# Designing a minibinder against nucleoside 2-deoxyribosyltransferase

Target, nucleoside 2-deoxyribosyltransferase: MNEKIIVYVAGPLFSPAERRYLEEVTNQIEDLGFKTYLPHRDAGLAINIKEIGKKLIFKKNLEEINKANMMVVILNGLDVDSGTAFEMGCCFMQRKPIYGLVEDIRIGDVNSDFNLMISYSTKIFQSKKTLFNELQTILKNDSFKNNTDHPLHNEST

Starting binder: PSELEEQYARDADRHDIAAVALRIYQANVARYPGGPPDDLLDEFDRLALRFLDADDSTEAFRELADFIDRLQ

All structures and binding effects here are computed predictions, not experimental measurements.

## Trial 1

The binder's Leu49 rests against target Ile52, while its Leu52 grazes target Ile52 and Leu56. What do Leu49Phe and Leu52Arg do?

They are predicted to weaken binding greatly, leaving no reliable bound pose. A bulkier ring and a new charge may suit this aliphatic patch poorly. The starting design remains the template, the best design so far, on which each trial builds.

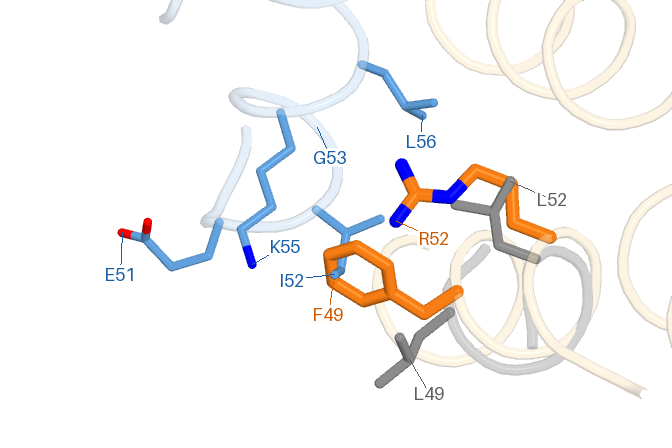
Leu49Phe and Leu52Arg overlaid on the template's pose near target Ile52 and Leu56, with old side chains gray, new ones orange and target residues blue. Here and below, any dashes link polar atoms that lie close in one sampled model; a bond that most other predictions lack is treated as absent in the text.

## Trial 2

Binder Asp42 forms a salt bridge with target Lys50. Binder Asp45 contacts target Lys50 and Ile52 and hydrogen-bonds to the backbone of Glu51, Ile52 and Gly53. How do Asp42Trp and Asp45Ser fare?

The variant scores far below the template, and its placement is uncertain. Asp45 appears to cap the start of a target helix, where backbone NH groups welcome a carboxylate. Losing this cap, the salt bridge or both could explain the drop.

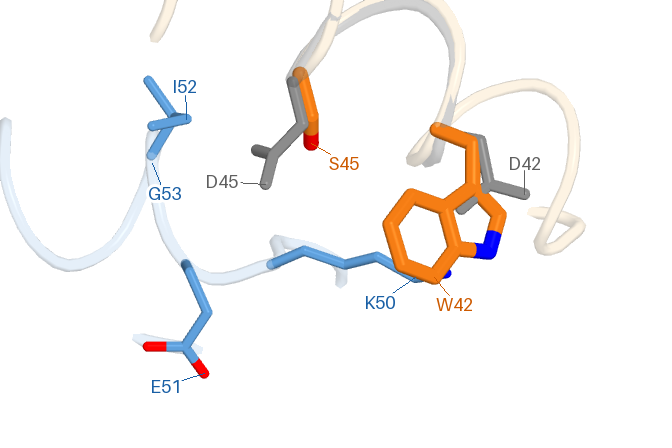
Asp42Trp and Asp45Ser overlaid on the template's pose beside target Lys50 through Gly53.

## Trial 3

Binder Gln26 hydrogen-bonds to the target backbone at Leu45 and Ile47 and touches Ile49. Binder Val29 brushes target Asn48. What follows from Gln26Met and Val29Tyr?

The modelled interaction gets much weaker, with no dependable pose. Methionine cannot reproduce the amide's hydrogen bonds, and tyrosine may crowd the target loop.

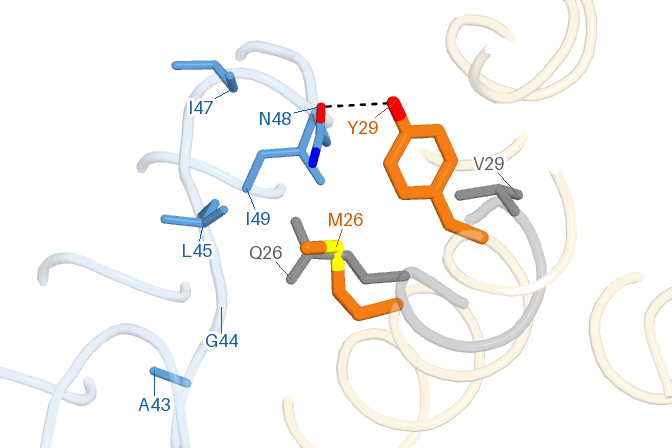
Gln26Met and Val29Tyr with target Leu45, Ile47, Asn48 and Ile49.

## Trial 4

Pro36, in a binder loop, lies against target Asn48, and binder Ala48 just reaches target Ile52. What happens with Pro36Ser and Ala48Arg?

This design is expected to be a much weaker binder, and its contacts are unresolved. Serine may loosen the loop, or arginine may not fit where alanine sits.

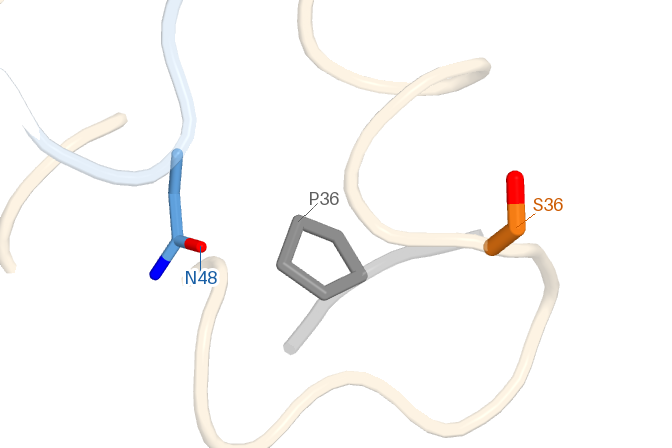
Pro36Ser superimposed on the template's pose near target Asn48.

## Trial 5

Binder Asp42 pairs with target Lys50, and binder Leu52 skims target Ile52 and Leu56. How do Asp42Phe and Leu52Phe compare with the template?

Together they score far below it and yield no trustworthy pose. Phenylalanine cannot form the salt bridge, which is a plausible cause, though the second ring may also contribute.

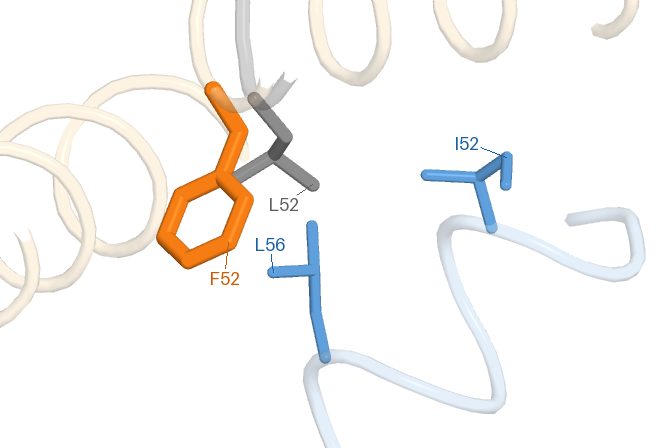
Leu52Phe overlaid on the template's pose beside target Ile52 and Leu56.

## Trial 6

Binder Leu41 leans on target Asn48 and Lys50, while binder Leu52 has only glancing contact with target Ile52 and Leu56. What is the effect of Leu41Tyr and Leu52Ile?

Predicted binding weakens sharply, and no clear arrangement emerges. A rigid ring may fit poorly against the target loop, or isoleucine's branching near the backbone may disturb the binder's third helix.

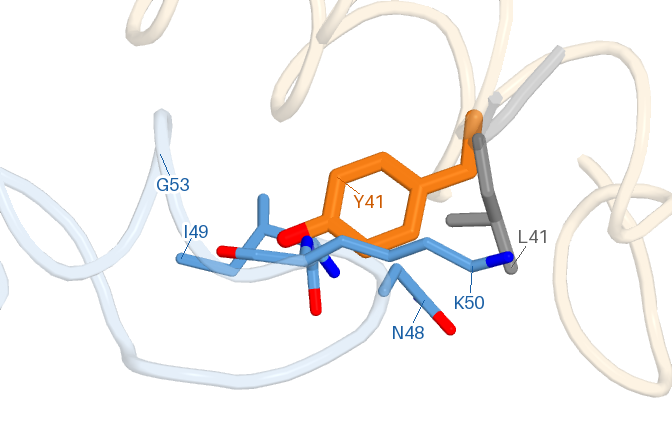
Leu41Tyr placed on the template's pose near target Asn48, Ile49 and Lys50.

## Trial 7

Binder Gln26 hydrogen-bonds to the backbone of target Leu45 and Ile47, as binder Asp45 does to target Glu51 through Gly53. Where do Gln26Val and Asp45Tyr lead?

The design scores far below the template and cannot be placed reliably. Removing both the amide and the carboxylate probably undoes these backbone attachments, although their separate costs are unknown.

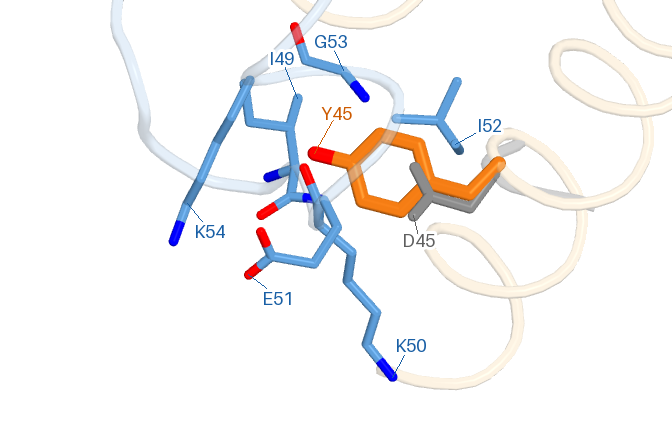
Asp45Tyr overlaid on the template's pose beside target Ile49 through Lys54.

## Trial 8

Binder Gln26 holds the target loop at Leu45, Ile47 and Ile49, and binder Phe44 presses on target Leu56. What do Gln26Val and Phe44Tyr do?

The pair is predicted to weaken binding severely, with no settled pose. Valine's side chain cannot hydrogen-bond to the loop, and tyrosine may bring a hydroxyl into nonpolar surroundings.

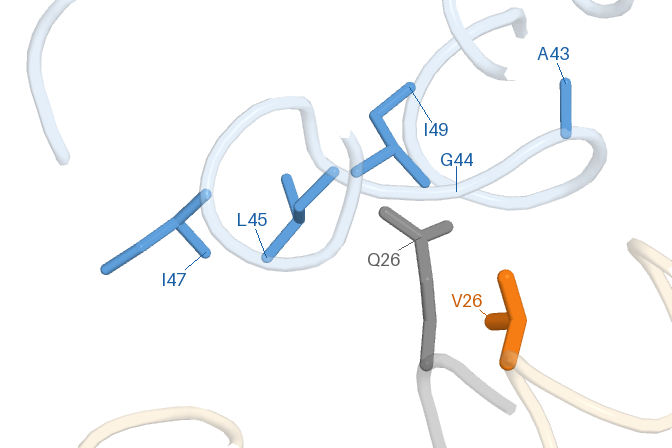
Gln26Val with target Leu45, Ile47 and Ile49.

## Trial 9

Binder Ala18 sits against target Leu56, and binder Val29 lightly meets target Asn48. How does the interface respond to Ala18Val and Val29Leu?

The modelled interaction becomes far weaker, and its geometry is uncertain. Both substitutions add bulk without polarity, which suggests limited room, perhaps around Ala18.

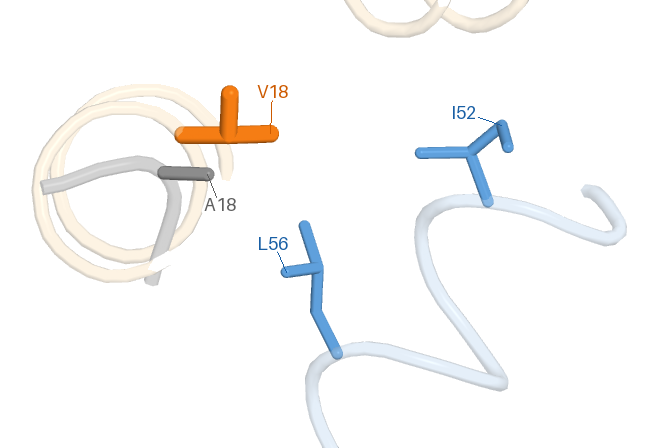
Ala18Val with target Ile52 and Leu56.

## Trial 10

Binder His15 contacts target Lys59. Binder Tyr25 lies on target Ile49 and hydrogen-bonds to the backbone of Asn48. What comes of His15Phe and Tyr25Ser?

A much weaker binder is expected, and no convincing pose is found. Serine is probably too short to replace tyrosine's contacts, but this trial cannot separate the two substitutions.

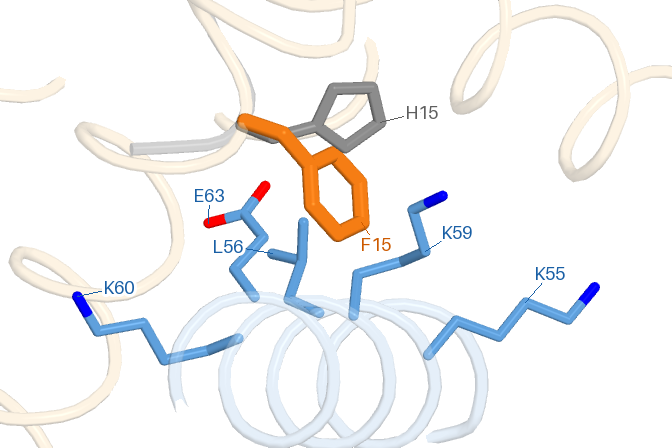
His15Phe with target Leu56, Lys59, Lys60 and Glu63.

## Trial 11

Binder Asp39 makes no consistent contact with the target, whereas binder Leu41 touches target Asn48 and Lys50. How do Asp39Glu and Leu41Lys fare?

The variant scores above the template and replaces it, carrying both substitutions forward. Lys41 keeps leucine's partners and Glu39 still has no regular partner, so these contacts do not explain the gain. Lysine may suit a partly exposed site, or glutamate may stabilize the helix.

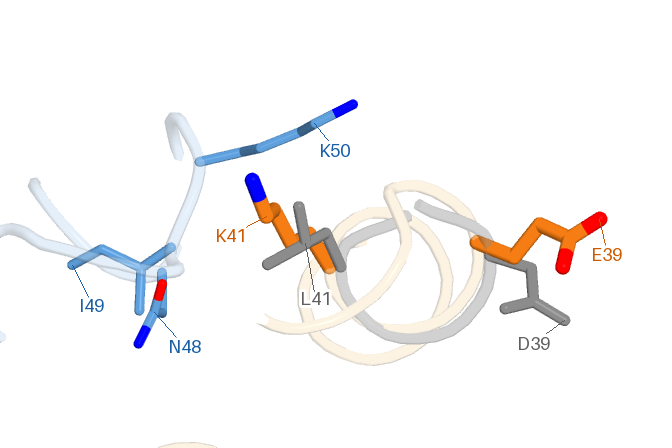
Asp39Glu and Leu41Lys with target Asn48, Ile49 and Lys50.

## Trial 12

In the new template, Tyr25 engages target Ile49 and the backbone of Asn48, while Ala48 grazes target Ile52 and Leu56. What happens with Tyr25Arg and Ala48Arg?

Binding is predicted to weaken greatly, and the new contacts cannot be assigned. Flexible, charged arginine may replace the aromatic ring poorly or be unwelcome beside the hydrophobic patch.

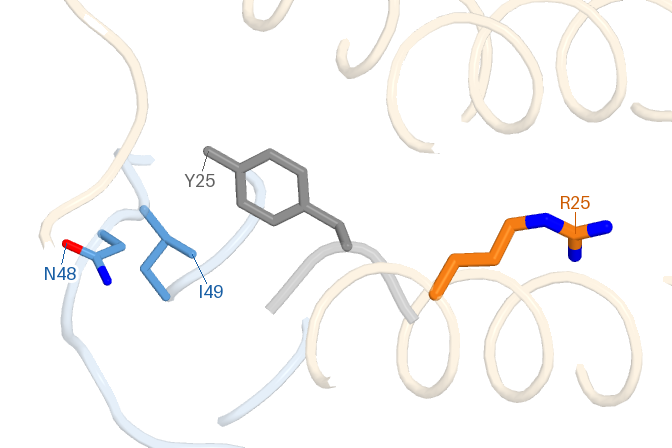
Tyr25Arg superimposed on the template's pose near target Asn48 and Ile49.

## Trial 13

Binder Ala18 meets target Leu56, and binder Asp45 hydrogen-bonds to the target backbone from Glu51 to Gly53. What do Ala18Phe and Asp45Glu change?

The design scores far below the template and lacks a credible pose. Glutamate keeps the charge, but its extra carbon may misplace the carboxylate. Alternatively, phenylalanine may overfill alanine's space.

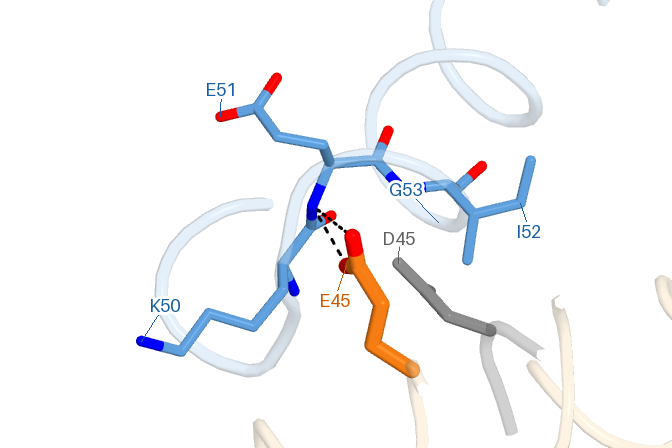
Asp45Glu with target Lys50 through Gly53.

## Trial 14

Binder Asp42 rests against target Lys50 and forms a salt bridge with it. Binder Ala48 brushes target Ile52 and Leu56. What results from Asp42Trp and Ala48Gly?

The modelled interaction gets much weaker, with no well-defined pose. Loss of the charge pair is again a candidate cause, though glycine may also destabilize the helix.

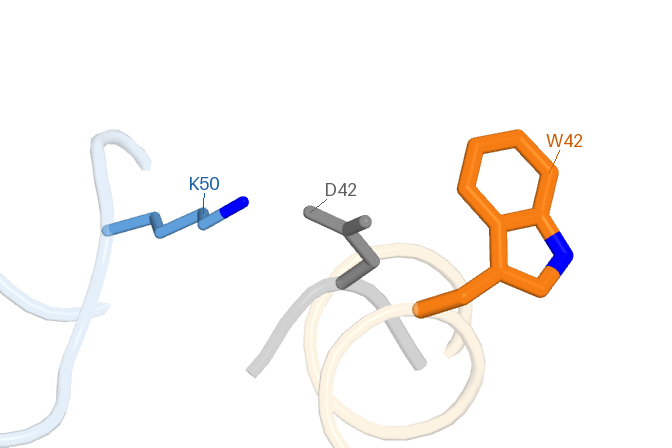
Asp42Trp overlaid on the template's pose beside target Lys50.

## Trial 15

Binder Asp42 pairs with target Lys50, next to binder Asp45's hydrogen bonds to target Glu51 through Gly53. How do Asp42Glu and Asp45Tyr perform?

This variant is expected to be a far weaker binder, and its position is unresolved. Glutamate could in principle keep the salt bridge, so suspicion falls more on the lost helix cap, although neither substitution is tested alone.

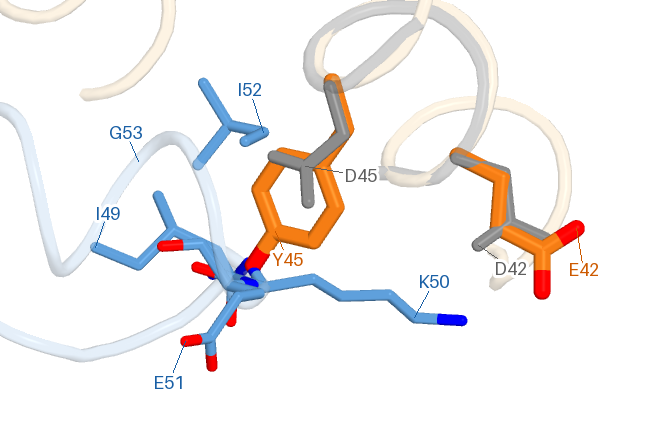
Asp42Glu and Asp45Tyr placed on the template's pose near target Ile49 through Gly53.

## Trial 16

Binder His15 lies against target Lys59, and binder Ala19 only just reaches target Leu56. What follows from His15Phe and Ala19Phe?

They are predicted to strengthen binding greatly, and both enter the template. Phe15 contacts target Leu56, Lys59, Lys60 and Glu63, while Phe19 meets target Ala43 and Lys60. Binder Arg23 now touches target Ala43 and hydrogen-bonds to the backbone of Arg41 and Ala43. In exchange, binder Leu22 loses target Gly53, and binder Gln26 loses target Ile47 and Ile49.

The rings probably extend the nonpolar interface, partly over the lysines' hydrocarbon stems. Neither earns sole credit, but Phe15's presence here points to Tyr25Ser as the likelier problem in trial 10.

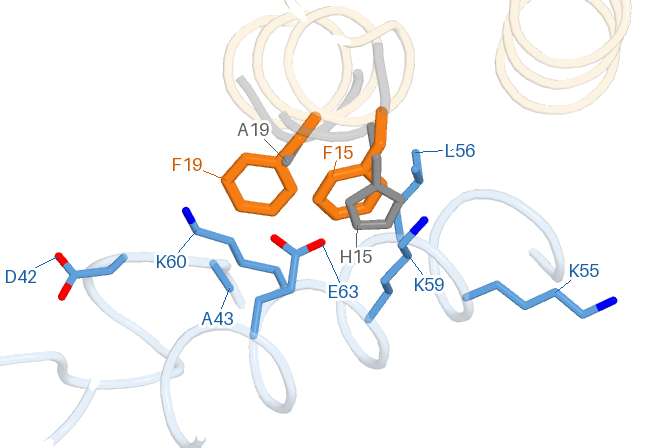
His15Phe and Ala19Phe with target Ala43, Leu56, Lys59, Lys60 and Glu63.

## What this target wants from a binder

The best design carries His15Phe, Ala19Phe, Asp39Glu and Leu41Lys, and scores far above the start with a confidently predicted interface.

Final binder: PSELEEQYARDADRFDIAFVALRIYQANVARYPGGPPDELKDEFDRLALRFLDADDSTEAFRELADFIDRLQ

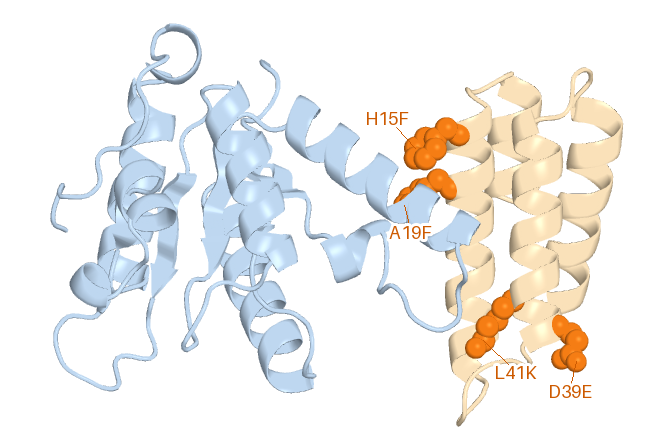
The final complex, with the target pale blue, the binder pale orange and side chains that differ from the start as orange spheres.

The predictions favor hydrophobic coverage of the target helix, with aromatic rings at binder positions 15 and 19. The binder's small Ala18 joins its Leu22 and Phe44 around target Leu56, and its Leu49 covers target Ile52.

They also favor keeping well-placed polar groups. Binder Asp45 caps the target helix and Asp42 pairs with target Lys50, while binder Arg23, Tyr25 and Gln26 hydrogen-bond to the target backbone. Binder Pro36 and Lys41 sit against the target loop, with lysine favored in combination with Glu39.

The predictions argue against removing those polar groups, enlarging binder positions 18 and 29, or placing arginine beside target Ile52. Because every substitution is tested with a partner, these preferences for individual positions remain inferences.